The starting design is an 86-residue helical minibinder that rests its third and fourth helices, and the loop between them, against strands and loops of its target, a cupin type-2 domain-containing protein from the Patescibacteria group.

Target sequence: MQVIRLHDLPQVPASHENQKDPSVLKQILLRREDLALGRIQMINWAILLPGKSFRLHSHEDMEEVFIILGGKAEITVGEEKELLMKGDVVVIPERSIHTMKNVTAKAVTYLVIGIARERGGKTVIV

Starting binder sequence: NPPRLPPNSPEIRELRRFARRLLAEAKARPISPEETQSAIRELARLAEQARNGSIARSARRLANYADKDDSLDVALHYHRRVLARN

Predicted complex (target, then binder):
Amino acid sequence: MQVIRLHDLPQVPASHENQKDPSVLKQILLRREDLALGRIQMINWAILLPGKSFRLHSHEDMEEVFIILGGKAEITVGEEKELLMKGDVVVIPERSIHTMKNVTAKAVTYLVIGIARERGGKTVIV
Amino acid sequence: NPPRLPPNSPEIRELRRFARRLLAEAKARPISPEETQSAIRELARLAEQARNGSIARSARRLANYADKDDSLDVALHYHRRVLARN
């Protein structure tokens, strides 16, 4: 049995963010190397800070799943926009340009699951 | 999907007028939870009439969501989006 405890993990700026003024902070719950089987590249605990949005970007050869754990945010995938609230799940296809905006005074907490056919999932900043 | 309305249609003008009025009121005074909920429902109705399916859907979802925390911030965001389409 492997147990990962959130409170033991360092909180760091997300890789697509400006290190000095990040919009998203994350804790890496799992990496591919922690798993024996499957196509999961990572699972991250992410926080989108109040009033922030993350940089518009896409991932080559990786899809992402966002699971909203708390707060309200607007996701944009390509030209589509949707309001996400606690309990909502969005699947972001590979190579899809996306961003998310937190228009509230509270942090938005969500899980990110990266899924790829092979090791990869290169991030492309727009 | 129903066809889009011309940009100067009465329904679009009414929706935009409502959004301007709410945003002005929110700058001038606090908006109560009851007024917020009423404004969200009216936004949904006016957006549907104006055939703005995206805003209508989001406003209805917000209005029906049990957790009302931060609903005003989200409502104001969608009223701003109404005006930003020009």

All structures and binding outcomes here are computed predictions, and none has been measured in an experiment.

From binder helix 3, R57 and R61 form salt bridges with target E82 and D88, respectively, and R61 also hydrogen bonds to the backbone of target L83. Binder L62 and Y65 cover a patch made of target K72, L83 and M85. In the binder's loop, D69 pairs with target K106. Helix 4 then runs past target T104 and presents binder H77, Y78 and R81 to target E74.

Each variant makes one mutation in the binder and is compared with the incumbent, the best design so far.

## Variant 1: R60S

Binder R60, in helix 3, has no stable contact with the target. Replacing it with serine sharply reduces predicted binding, and the binder can no longer be placed reliably. The contacts do not explain this. Serine favors helices less than arginine does, so it may unsettle the segment carrying binder R57 and R61. The mutation is discarded.

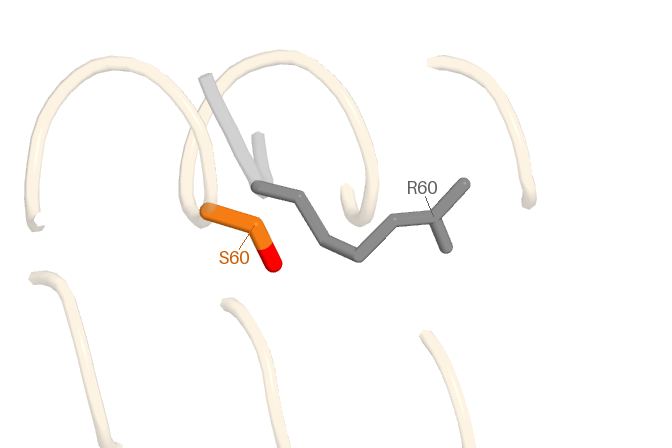
R60S, with no target residue near enough to draw; close-ups show the old side chain in gray, the new one in orange and target residues in blue. In every panel, a dashed line is a polar contact in that particular model; the description keeps to bonds found in a majority of the models.

## Variant 2: D73I

In helix 4, binder D73 lies against target T104 and hydrogen bonds to the backbone of target A105. With isoleucine here, computed binding goes down steeply, so aspartate stays. No dependable complex emerges, plausibly because a hydrocarbon side chain cannot accept that hydrogen bond.

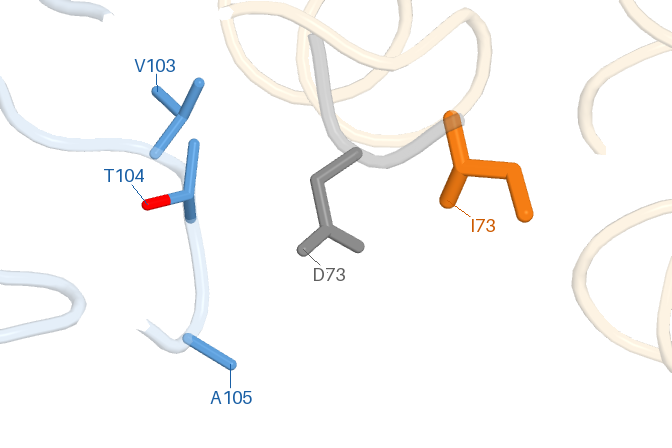
D73I laid onto the incumbent's pose, beside target V103, T104 and A105.

## Variant 3: R81M

Methionine replaces binder R81, the helix 4 residue that forms a salt bridge with target E74. The mutation is predicted to weaken binding greatly and is dropped. The binder's position becomes uncertain. Methionine keeps much of arginine's length but none of its charge, which suggests that the ion pair is what matters.

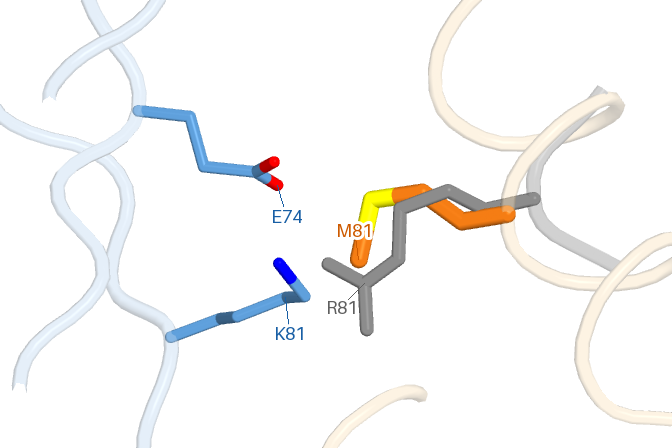
R81M superimposed on the incumbent's pose, with target E74 and K81.

## Variant 4: D70L

Binder D70, at the start of helix 4, rests against target T104 and K106. When it becomes leucine, predicted affinity is far lower and the docking is unresolved. A negative charge probably suits this lysine-flanked spot, and aspartate can also stabilize the first turn of a helix. Leucine offers neither benefit, and D70 is retained.

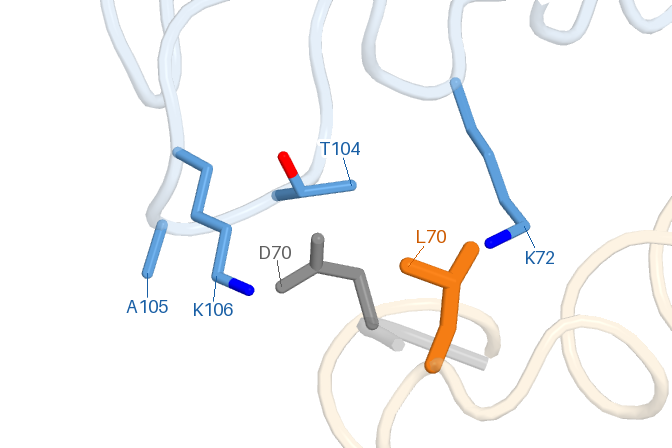
D70L overlaid on the incumbent's pose, among target K72, T104, A105 and K106.

## Variant 5: L62R

This mutation puts arginine in place of binder L62, which reaches from helix 3 to target K72 and L83. Predicted binding is greatly reduced, with no well-defined arrangement of the two proteins. A likely cause is that a long, positive side chain disrupts nonpolar packing while approaching a lysine of like charge. Leucine stays.

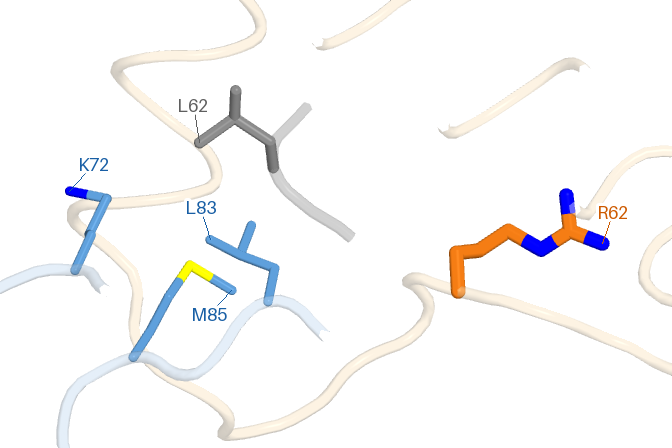
L62R placed on the incumbent's pose, near target K72, L83 and M85.

## Variant 6: Y78K

Binder Y78, in helix 4, hydrogen bonds to target E74 and lies against both it and target L83. Changing it to lysine sends computed binding far down, and the starting design remains the incumbent. The variant has no trustworthy placement. Although lysine could in principle pair with target E74, its charge may be poorly tolerated beside target L83 and K72.

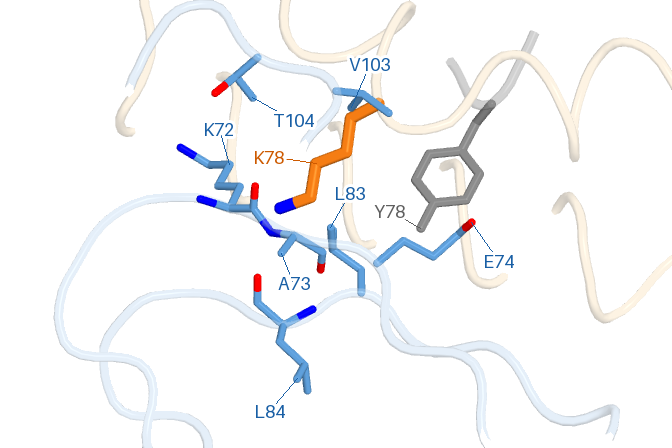
Y78K laid onto the incumbent's pose, with nearby target residues including K72, E74, L83 and V103.

## Variant 7: K68E

Binder K68, in the loop before helix 4, only grazes target K72. Glutamate reverses its charge. Predicted binding is improved, and this variant becomes the incumbent.

The new E68 forms a salt bridge with target K72, so a likely repulsion gives way to an attraction. That apparently outweighs losses elsewhere: binder Y65 gives up its contact with target K72 and its hydrogen bond to the backbone of target K86, and binder Y78 no longer leans on target E74.

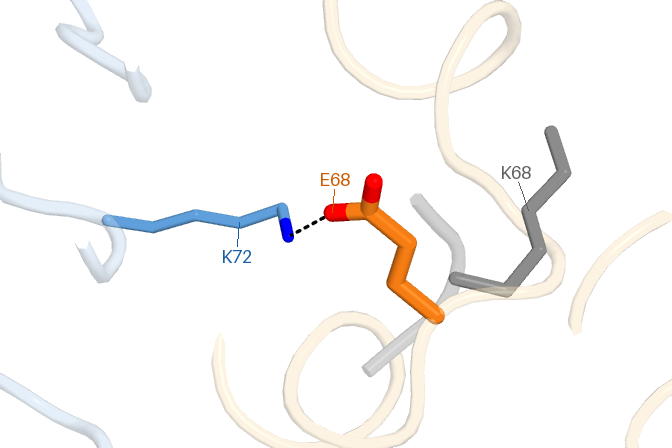
K68E beside target K72.

## Variant 8: S71D

Aspartate replaces binder S71, a helix 4 residue in marginal contact with target K72. Predicted affinity is much lower, the bound arrangement is uncertain, and serine is kept. Being near a lysine evidently does not guarantee that an acid will help. Binder E68, D69 and D70 already crowd negative charge into this stretch, and more may strain the local fold.

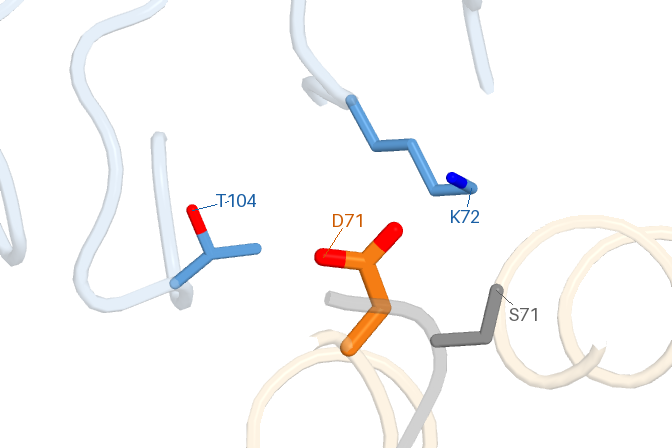
S71D superimposed on the incumbent's pose, with target K72 and T104.

## Variant 9: D70N

In the incumbent, binder D70 forms a salt bridge with target K72 while still touching target T104 and K106. Asparagine preserves its approximate shape and removes its charge. The mutation is predicted to weaken binding severely, leaving no reliable complex, and is discarded. Since both leucine and the much more similar asparagine fare badly, the negative charge is probably what this position needs.

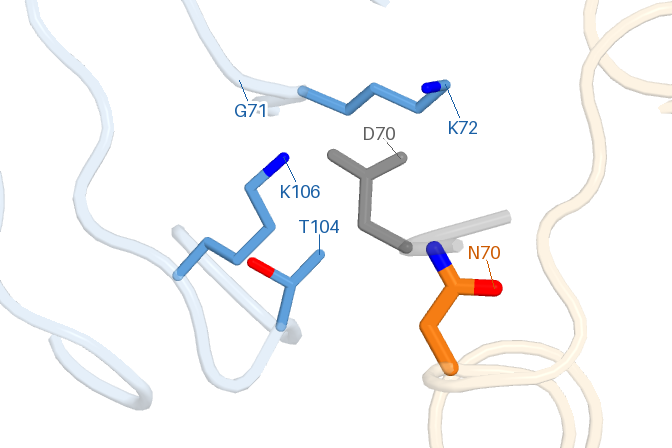
D70N overlaid on the incumbent's pose, among target G71, K72, T104 and K106.

## Variant 10: H79A

Binder H79, in helix 4, makes no lasting contact with the target. With alanine in its place, computed binding goes up, and H79A joins K68E in the incumbent. Alanine makes no lasting contact either, so the interface offers no explanation. Its strong preference for helices may help hold helix 4 in shape.

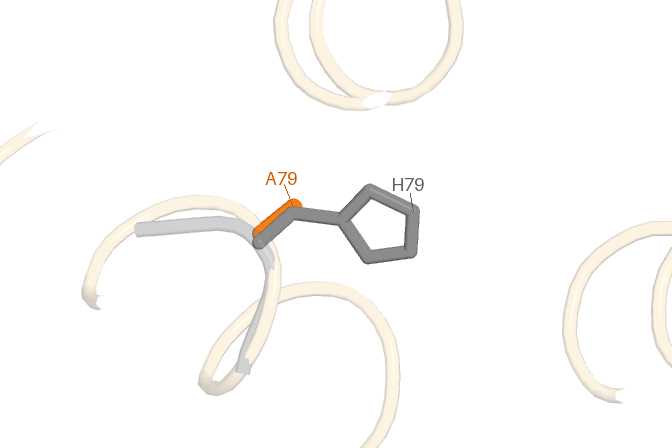
H79A, with no target residue close enough to show.

## Variant 11: R85E

Near the end of helix 4, binder R85 has no regular partner on the target. Mutating it to glutamate is predicted to strengthen binding, and R85E is carried forward with K68E and H79A.

The glutamate finds no partner of its own, but binder H77 now settles against target E74, while binder V74 loses touch with target L83. The benefit seems indirect, perhaps arising from an attraction to binder R81, one turn away, that steadies the helix.

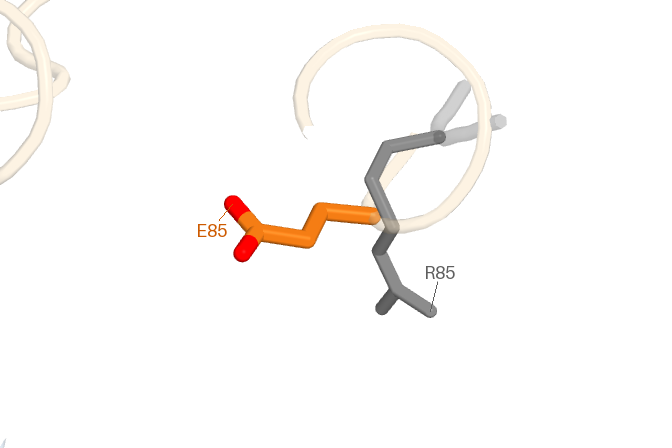
R85E, with no target residue within drawing range.

## Variant 12: E68K

This mutation restores the original lysine in place of binder E68, which forms a salt bridge with target K72. Predicted binding is reduced, so glutamate stays.

The lysine merely brushes target K72, and binder D70 loses both its salt bridge and its packing with that residue. Binder Y65 regains its earlier contacts, and the backbone of binder D67 again hydrogen bonds to target K72, but these do not appear to compensate. The reversal supports the value of charge pairing around target K72.

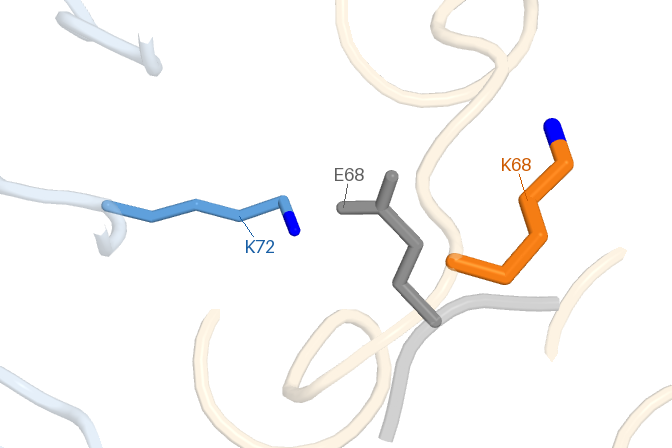
E68K next to target K72.

## Variant 13: L22F

Binder L22 lies in helix 1, away from the interface, and is exchanged for the larger phenylalanine. Predicted binding is essentially unchanged, and the incumbent stands. The ring does not engage the target, and the binder seems to accommodate either nonpolar residue.

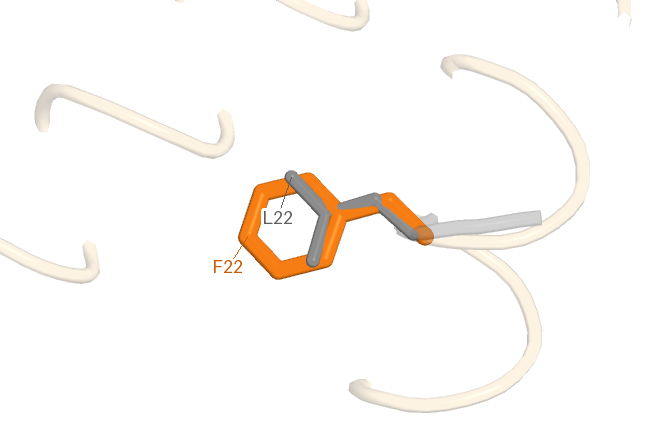
L22F, with no target residue near enough to appear.

## Variant 14: K27E

Glutamate reverses the charge of binder K27, another helix 1 residue without a stable target contact. Computed binding holds about level, and the mutation is not kept. The glutamate also stays clear of the target, and the result suggests that simply making the binder more negative is not enough.

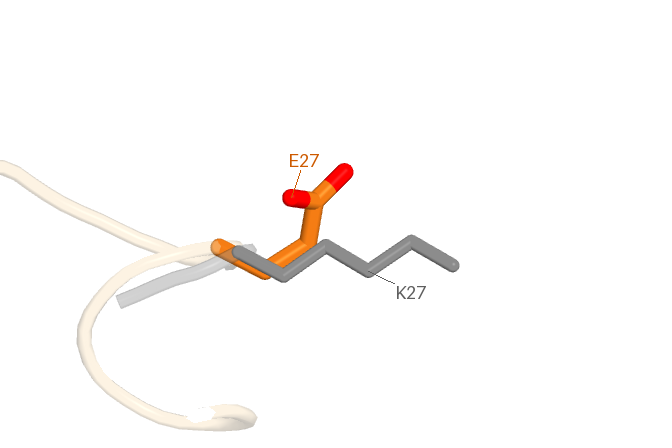
K27E, too far from the target for any of its residues to be drawn.

## Variant 15: Y78L

In the present incumbent, binder Y78 makes only light contact with target E74 and L83. With leucine here, predicted affinity is about the same, and tyrosine is retained.

Leucine just skims target E74, while binder V74 regains contact with target L83 and binder R81 comes to rest against target K81. The ring and hydroxyl thus seem dispensable in this background. The earlier loss with lysine may reflect its charge, although that variant has a different parent.

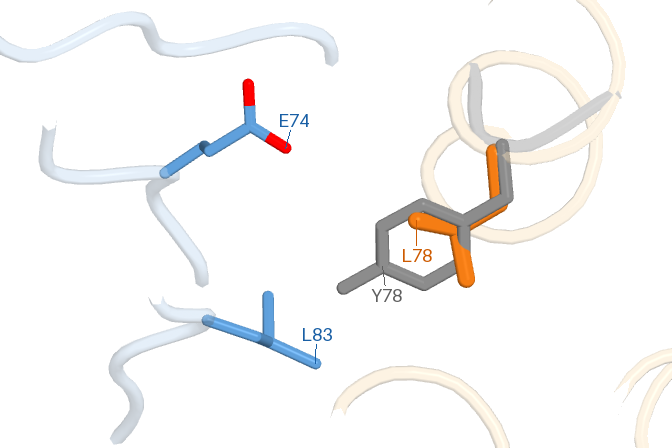
Y78L alongside target E74 and L83.

## Variant 16: V74A

Binder V74, in helix 4, sits against target K72. Trimming it to alanine lowers predicted affinity, so valine stays. Alanine scarcely reaches target K72 and V103. Binder H77 gains contact with target K101, and binder Y78 hydrogen bonds to target E74 and meets target L83, but these shifts apparently cannot replace valine's bulk in the middle of the interface.

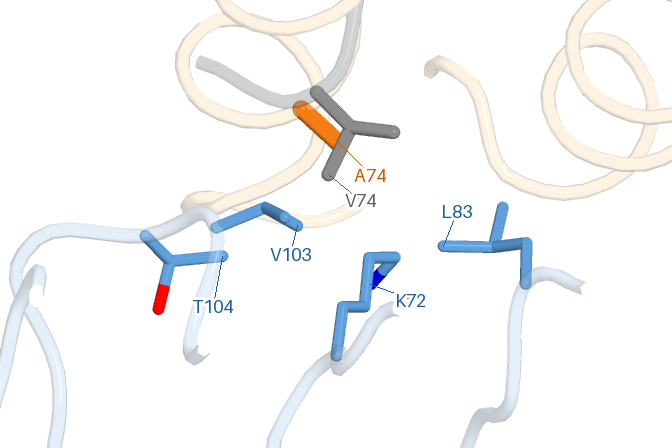
V74A among target K72, L83, V103 and T104.

## Variant 17: E68D

Aspartate shortens binder E68, the loop's salt bridge partner for target K72, by one methylene group. Predicted binding shows no clear change, and the incumbent keeps glutamate. Aspartate forms the same bridge. Taken with the results for lysine, this suggests that charge matters more here than exact length.

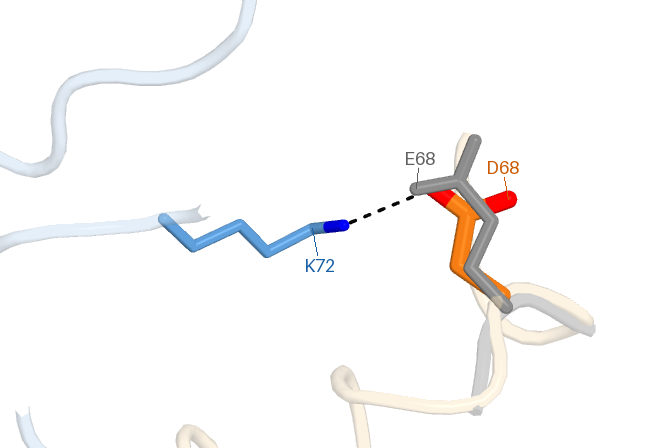
E68D with target K72.

## Variant 18: R21S

Serine replaces binder R21, which lies in helix 1 and has no persistent target contact. Computed binding stays about where it is, and the mutation is not adopted. Serine likewise remains out of reach. The same substitution is very costly at binder R60, perhaps because that residue belongs to a helix that carries the interface.

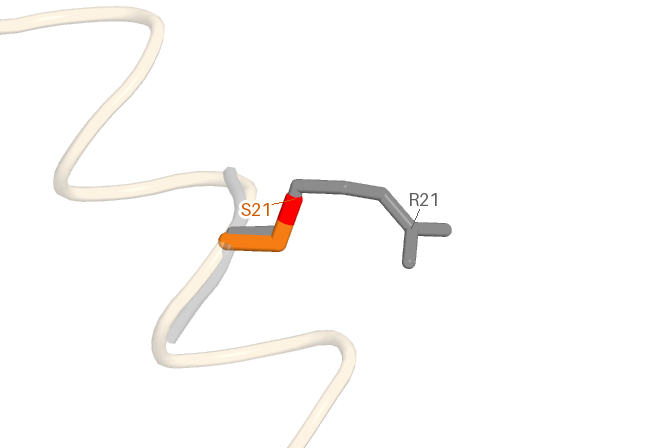
R21S, with no target residue close enough to include.

## The final design and what the target favors

The best design is variant 11, which carries K68E, H79A and R85E. Its predicted binding is greatly improved over the start, and its interface is modelled with confidence.

Final binder sequence: NPPRLPPNSPEIRELRRFARRLLAEAKARPISPEETQSAIRELARLAEQARNGSIARSARRLANYADEDDSLDVALHYARRVLAEN

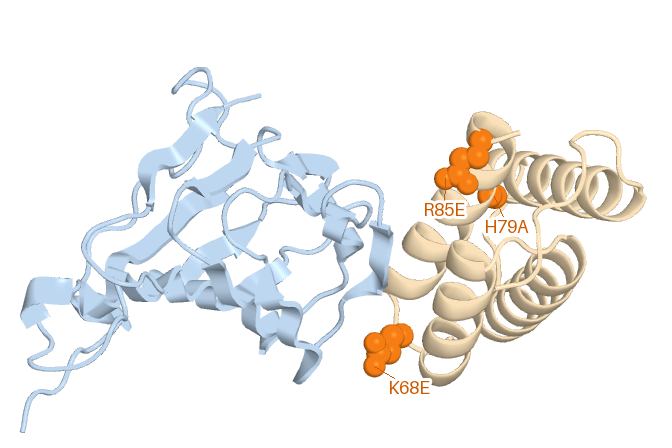
The whole final complex, with the target in pale blue, the binder in pale orange and the side chains changed by K68E, H79A and R85E as orange spheres.

The predictions favor a binder that matches the target's charges locally. Target K72 and K106 are best met by acids: glutamate or aspartate at binder position 68, and aspartate at 70. Target E74 favors arginine at binder position 81. Binder R57, R61, D69 and H77 also keep polar contacts in the final model, and binder Y65 covers target M85, though no variant tests these residues.

Between the charged regions, the predictions favor nonpolar bulk at binder L62 and V74, and an aspartate at binder position 73 to hydrogen bond with the target backbone. Binder position 78 accepts tyrosine or leucine. Outside the main contacts, binder R60, S71, A79 and E85 are preferred, possibly because they support the binding helices, whereas the helix 1 mutations tried make little difference.

The changes to avoid, by these predictions, are positive charge at binder positions 62, 68 or 78, an extra acid at 71, a smaller side chain at 74, and neutral replacements for the charged residues at 60, 70, 73 and 81.